Designing a nanobody against a Streptomyces ester cyclase

The target is an ester cyclase from Streptomyces, and the sequence shown may represent just one domain. The site is a patch of helices and loops, edged by strands, that mixes hydrophobic and charged residues.

Target sequence: MTSTHPNALKLRELYADLSRIGEFVHDDVVLHPATRAVDPAVGDQVGREAVVEWERELLGATGDTLVMNVQDITANDQFGTVLGTLEGRFGDVPFAQAFCGVWRFENGKVTEHWENIYTPDLLASLVQVAPSRA

Starting nanobody (VHH): QVKLEESGGGLVQAGGSLRLSCAASGRTDDISAMGWFRQTPGKERELVAAIAWRGGTAHYADSVKGRFTISRDNAKSTVYLQMNSLKPEDTAVYYCAAISLQRFRFYWGPGTQVTVSS

Predicted structure:
């Protein structure tokens, strides 16, 4: 029998609808974008409002086609991990990539999130995933 | 908005060299990476090379490794593609691209023709 930690249940809900991220995070949450590996000027997103905006910008850029296909969630009182694939479209061009999200919890609320895309060459992945539509 | 303008295309004999330039203007502070794609009639646009705007990361398509070099001049908001040992199969329209990872945006130039004669 597989038991699911309450924090794992929260992550399942969150990944079903990223626009709801503000409901799951502490006021002082910090999000560390995966894309800092390509561009260090992409800063951490600090605070609930910034994190909500970050996710809204991502969803908007894909025209609301982004889907997070969760394959596994593991969590305890302090940490959770989510493995899966993300997919969607930039205009008419589809994309798909593997991801790993790491989440820190305090009293059932997220205080920190590390975004990861676990491909060997993030730059190559990004330029191949988002070809020109125009 | 970021505007991209390519230059340096043209006709060259096989074995020759060309240097493409792409100047970015507008909100260039948002650029995270720039690169070059190429397209021949009837085929999909394919990546040639890309370079991170800050840091040292560059990526090349296998078909151009060792022959093409991508570089950048951040002060001029310009990316370059040095194309050496050109082959007829390198004939294509070459498009400059820029990516803003902060805004999740991609920008494209109008393209410049490169023709390699045998």

Residues are numbered sequentially along each chain, not by an antibody scheme, and every substitution is in the binder. Nothing here was measured: all structures and outcomes are computer predictions. Each design is built on and compared with the current lead, initially the starting nanobody.

1. I51L: keep or toss, binding-wise? Either, since predicted binding is about the same. This CDR2 position only grazes target Leu123, whether it holds isoleucine or leucine. The current lead retains Ile51.

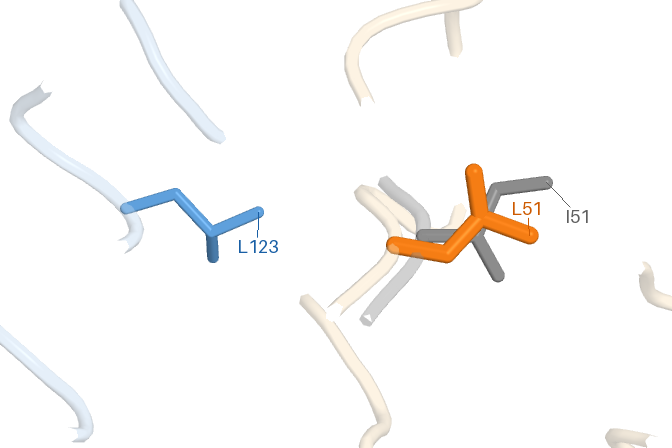
I51L beside target Leu123, with the old side chain gray, the new one orange and target residues blue. In every panel, a dashed line is a polar contact in that particular model; only those that persist from model to model count as bonds in the text.

2. Does S32D improve complementarity with the target? No, predicted binding is far worse, and it is dropped. Ser32 in CDR1 hydrogen-bonds to target Asp39 and rests against it. The variant cannot be placed reliably, plausibly because aspartate replaces a hydrogen-bond donor with a negative charge facing another.

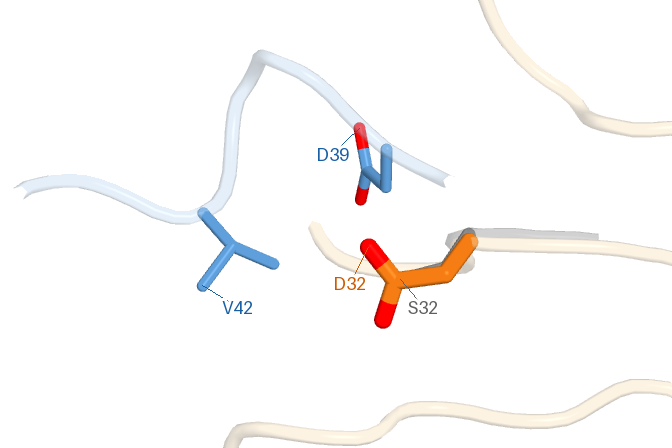
S32D laid onto the earlier design's pose, with target Asp39 and Val42.

3. If L101K/F104Y went into the binder, would the complex be more or less stable? Much less stable, by prediction, so the pair is discarded. In CDR3, Leu101 lies against target Thr35, Val38 and Leu126, and Phe104 against target Trp54, Glu57, Leu58 and Ala61. The variant has no dependable binding mode. Adding a charge and a hydroxyl to these largely nonpolar contacts could be costly, but their effects cannot be separated.

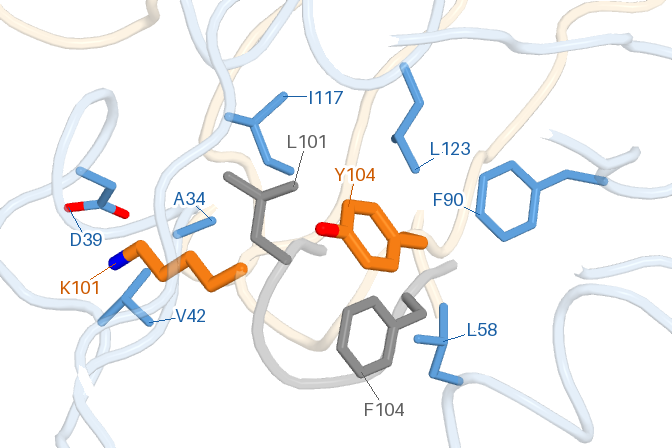
L101K/F104Y, with target residues including Asp39, Val42, Leu58 and Leu123.

4. Is T57I one to keep or toss? Either; modelled binding hardly changes, and Thr57 stays. Both side chains at this CDR2 position lean on target Leu123, so trading the hydroxyl for more hydrocarbon seems to add little.

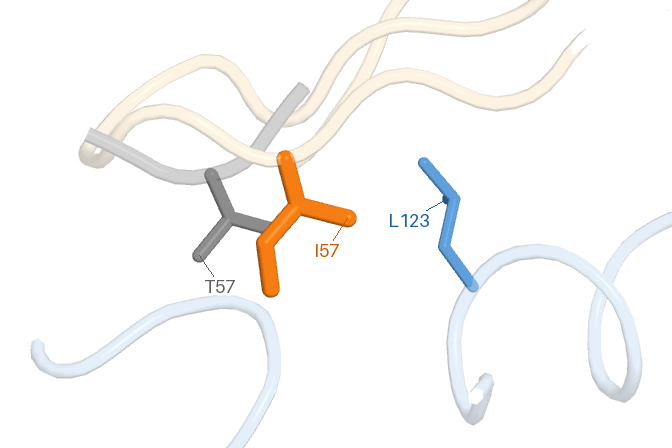
T57I next to target Leu123.

5. Does I31Y make a better fit with the target? No, computed binding worsens, and it is set aside. Like Ile31, the CDR1 tyrosine merely brushes target Asp39. Elsewhere, binder Gln102 gains contact with target Val42 while binder Arg54 loses target Ala41. These shifts do not clearly explain the decline.

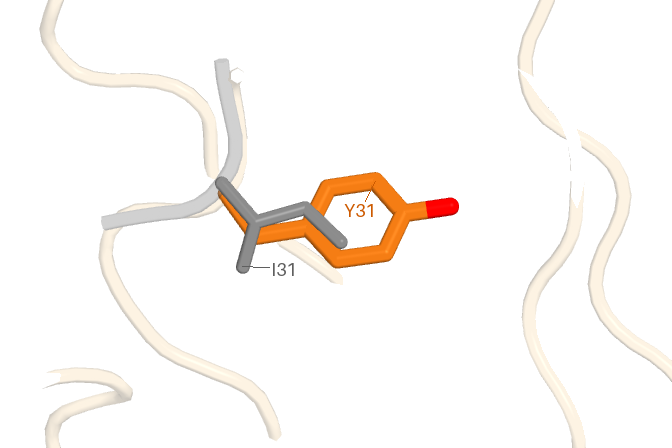
I31Y, with no target residue near enough to be drawn.

6. Would L101F/Q102P make the complex more or less stable? Less stable in the model, so the current lead stands. In CDR3, Phe101 meets the same target residues as leucine: Thr35, Val38 and Leu126. Pro102 settles on target Val42, where glutamine skimmed a wider surface. The bulkier ring or proline's constrained backbone may strain the loop, but this pair cannot show which.

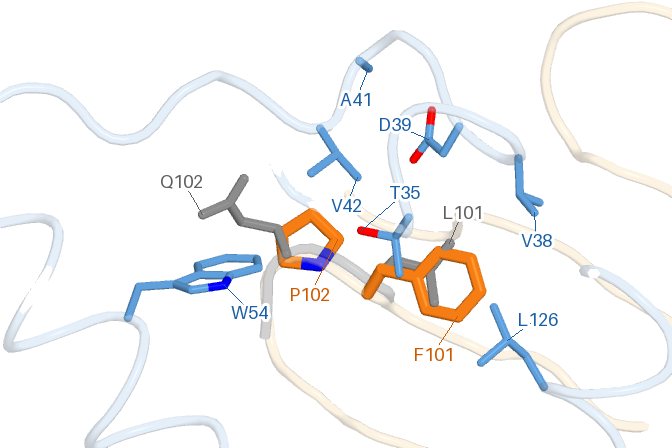
L101F/Q102P among target Thr35, Val38, Val42 and Leu126.

7. H59E: keep or toss? Either, as the prediction is essentially unchanged, and His59 remains. This CDR2 histidine hydrogen-bonds to target Asp121 and touches target Ala124. Glutamate keeps the alanine contact but puts a like charge near Asp121. That it is tolerated suggests the hydrogen bond contributes little.

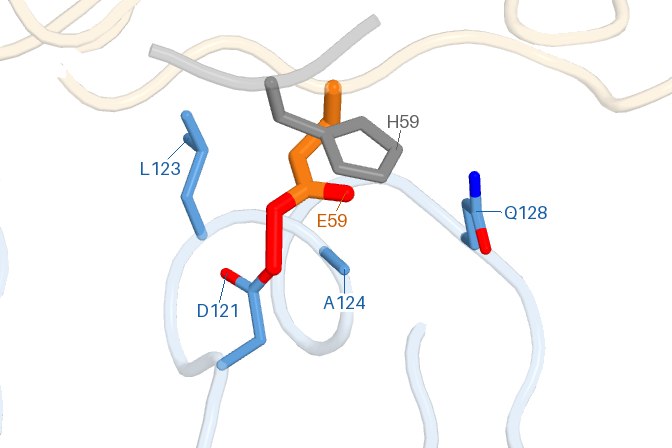
H59E near target Asp121 and Ala124.

8. Does A50R/A52V improve complementarity at the interface? No, binding is predicted to worsen, and neither is kept. In CDR2, Ala50 nestles against target Leu123 and Val127, whereas arginine only grazes target Asp121 and Ala124. Val52 firms up alanine's faint contact with target Val38, but binder His59 loses target Ala124. A long, charged side chain probably suits position 50 poorly, though valine may share the blame.

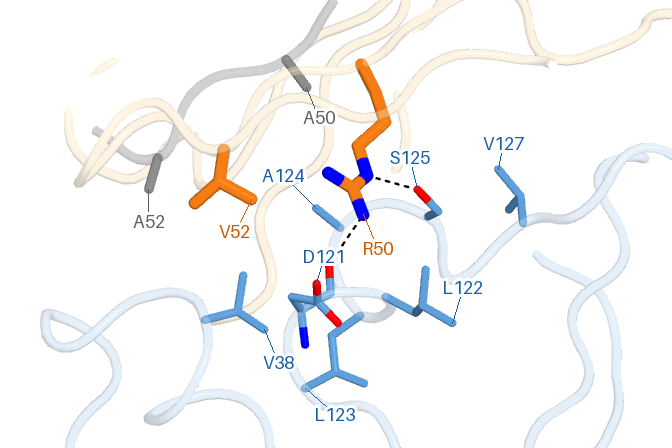
A50R/A52V, with target Val38, Asp121, Leu123, Ala124 and Val127.

9. With I31H/F104A, is the complex more or less stable? Far less stable, the model predicts, and both are rejected. No trustworthy pose emerges. Ile31 in CDR1 scarcely reached target Asp39, while Phe104 in CDR3 covered the patch around target Trp54 and Leu58. Losing that ring is a plausible cause, but the histidine may also matter.

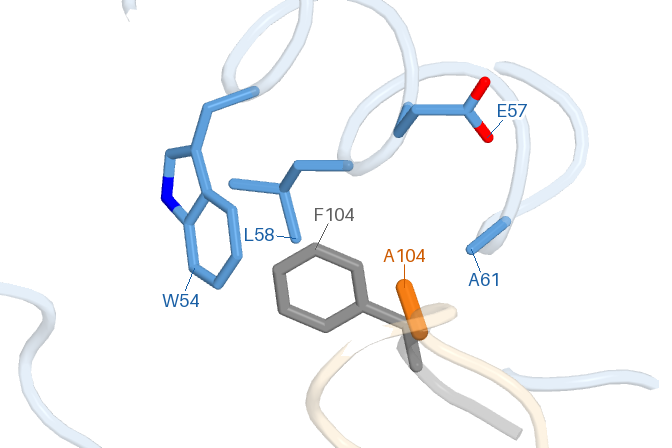
F104A, with target Trp54, Glu57, Leu58 and Ala61.

10. Keep or toss G55S/F106W? Keep; predicted binding improves, and this becomes the current lead. Position 55 in CDR2 makes no lasting target contact before or after. In CDR3, Phe106 hardly reached target Leu126, but tryptophan hydrogen-bonds to that residue's backbone and spreads across target Phe90, Ala130 and Pro131. Binder Trp108 also gains target Ala130 and Arg133. The larger ring, with its NH donor, is the likelier contributor, although neither substitution is tested alone.

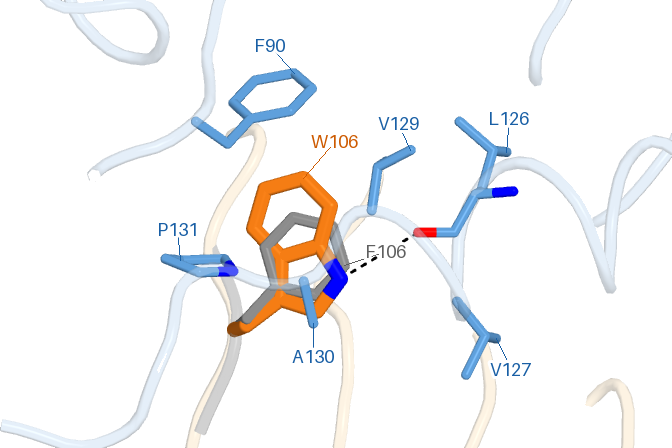
F106W against target Phe90, Leu126, Ala130 and Pro131.

11. Does F104G improve the fit? No, modelled binding worsens, so Phe104 stays. Without a side chain, this CDR3 position lets go of target Trp54, Glu57, Leu58 and Ala61. Binder Phe37 and Ala50 also lose target Val127, and binder Trp106 loses target Phe90. New contacts, including a hydrogen bond from binder Gln102 to the backbone of target Gly43, apparently cannot replace the aromatic packing.

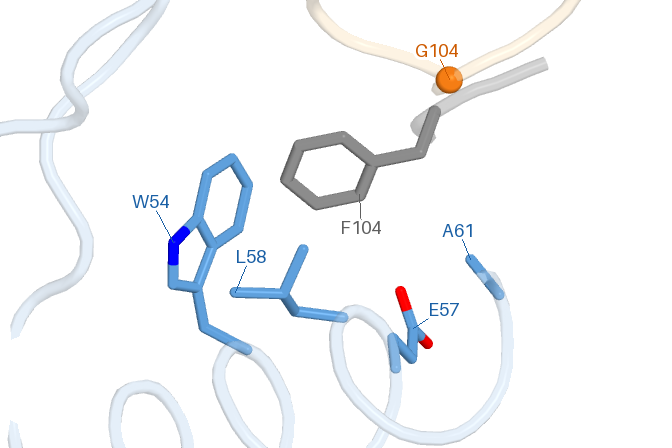
F104G, with target Trp54, Glu57, Leu58 and Ala61.

12. If F104D went in, would the complex gain or lose stability? It is predicted to lose a great deal, and the substitution is discarded. Aspartate abandons phenylalanine's patch around target Trp54 for a salt bridge with target Arg133. The same binder contacts with target Val127 and Phe90 disappear again. An ion pair seems a poor exchange for covering this hydrophobic surface.

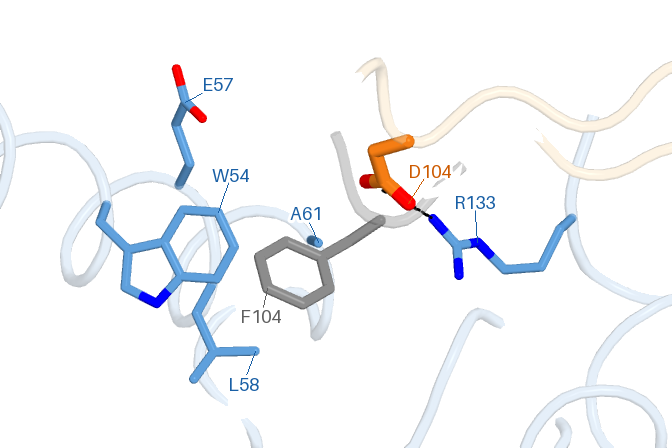
F104D, with target Trp54, Glu57, Leu58, Ala61 and Arg133.

13. H59Y: keep or toss, for binding? Keep; computed binding improves, making this the current lead. Tyrosine gives up histidine's hydrogen bond to target Asp121 and lies against both that residue and Ala124. Elsewhere, binder framework residue Tyr95 hydrogen-bonds to target Arg133, and binder Gln102 bonds to the backbone of target Ala41 and touches Val42. Given the neutral glutamate result, broad packing appears more useful here than charge matching.

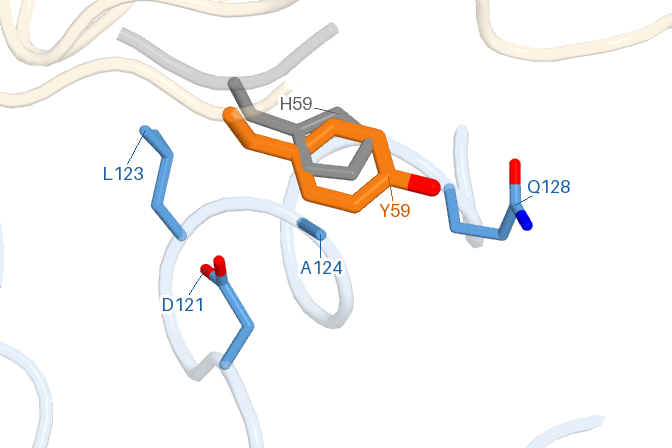
H59Y beside target Asp121 and Ala124.

14. Does A33S/A50L improve complementarity? No, predicted binding is much worse, and the pair is dropped. Position 33 in CDR1 stays at the fringe of target Leu123. Leu50 adds target Val127 to alanine's contact with Leu123, yet in the binder's framework, Arg45 loses its hydrogen bonds to the backbone of target Gln128 and Ala130, and Leu47 loses target Ala124. As with arginine, bulk at position 50 may displace its neighbors, though serine's part is unknown.

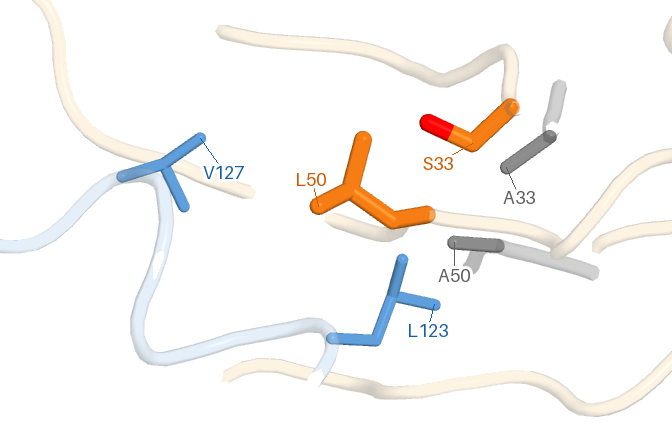
A33S/A50L near target Leu123 and Val127.

15. Would D30N leave the complex more or less stable? About equally stable, by prediction, so Asp30 is retained. Neither side chain at this CDR1 position engages the target consistently, which may be why removing the charge matters little. Binder Trp106 loses contact with target Val129 at no evident cost.

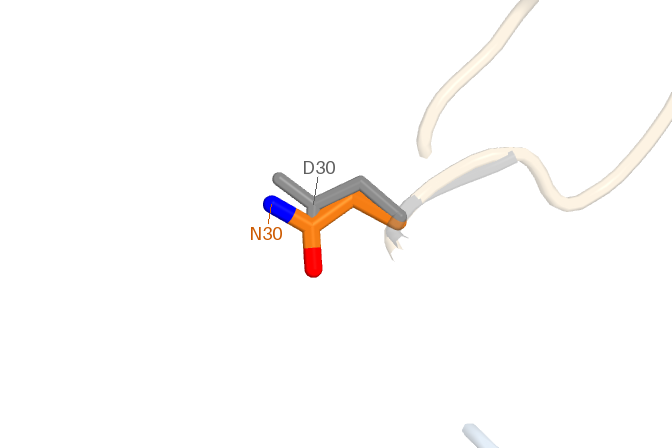
D30N, with no target residue close enough to show.

16. L101F on its own: keep or toss? Toss; binding worsens in the model. Phenylalanine retains leucine's contacts with target Thr35, Val38 and Leu126 and adds Asp39. However, binder Ile99 shifts from target Leu126 to Val127, and binder Gln102 loses its hydrogen bond to the backbone of target Ala41. The ring may be too bulky for CDR3 to sit as before, consistent with design 6.

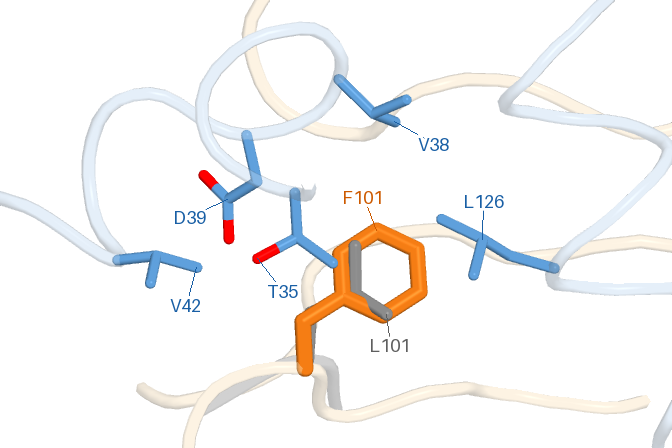
L101F among target Thr35, Val38, Asp39 and Leu126.

17. Does W106H make the interface more complementary? No, predicted binding falls sharply, and Trp106 stays. Histidine keeps target Val129 and hydrogen-bonds to the backbone of target Val127 instead of Leu126, but no longer covers target Phe90, Ala130 or Pro131. Binder Arg45 loses its bonds to the target backbone, and binder Phe37 loses target Val127. A hydrogen bond seems insufficient without tryptophan's broad surface.

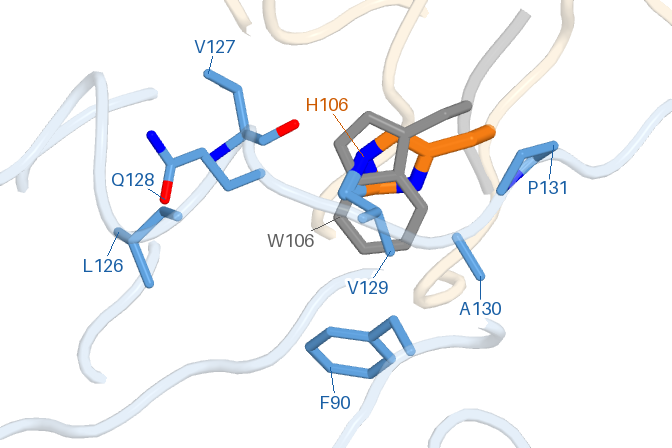
W106H, with target Phe90, Leu126, Val127, Val129, Ala130 and Pro131.

The best overall is design 13, which carries G55S/H59Y/F106W. It is predicted to bind far better than the starting nanobody, with a confidently modelled interface.

Final sequence: QVKLEESGGGLVQAGGSLRLSCAASGRTDDISAMGWFRQTPGKERELVAAIAWRSGTAYYADSVKGRFTISRDNAKSTVYLQMNSLKPEDTAVYYCAAISLQRFRWYWGPGTQVTVSS

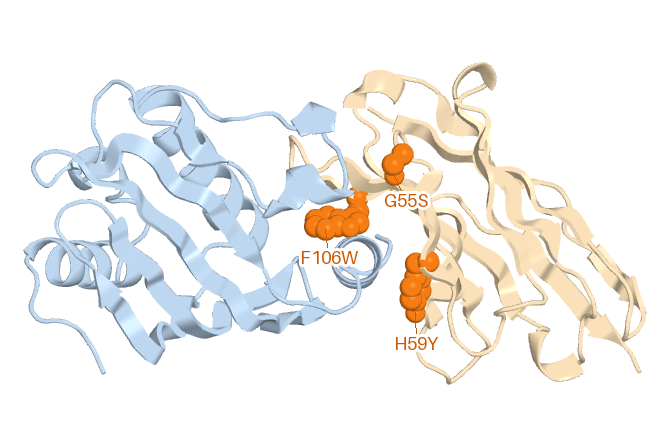
The final complex, with the target pale blue, the binder pale orange and side chains that differ from the start as orange spheres.

The predictions favor a binder that covers this target's hydrophobic patches with side chains of fitting size. CDR3 carries much of the interface: leucine at 101 against target Val38 and Leu126, phenylalanine at 104 against target Trp54 and Leu58, and tryptophan at 106 spanning target Phe90 and Val129 to Pro131 while bonding to the Leu126 backbone. In CDR2, they favor tyrosine at 59 and, more tentatively, a small alanine at 50. Binder Ser32 and Arg54 supply polar partners for target Asp39, while framework residues Phe37, Arg45, Leu47, Tyr95 and Trp108 hold the target's C-terminal stretch.

The predictions argue against an acid at binder position 32 or 104, tyrosine at 31, phenylalanine at 101, shrinking 104 or 106, and probably enlarging 50. The substitutions tried at 30, 51 and 57 make little predicted difference.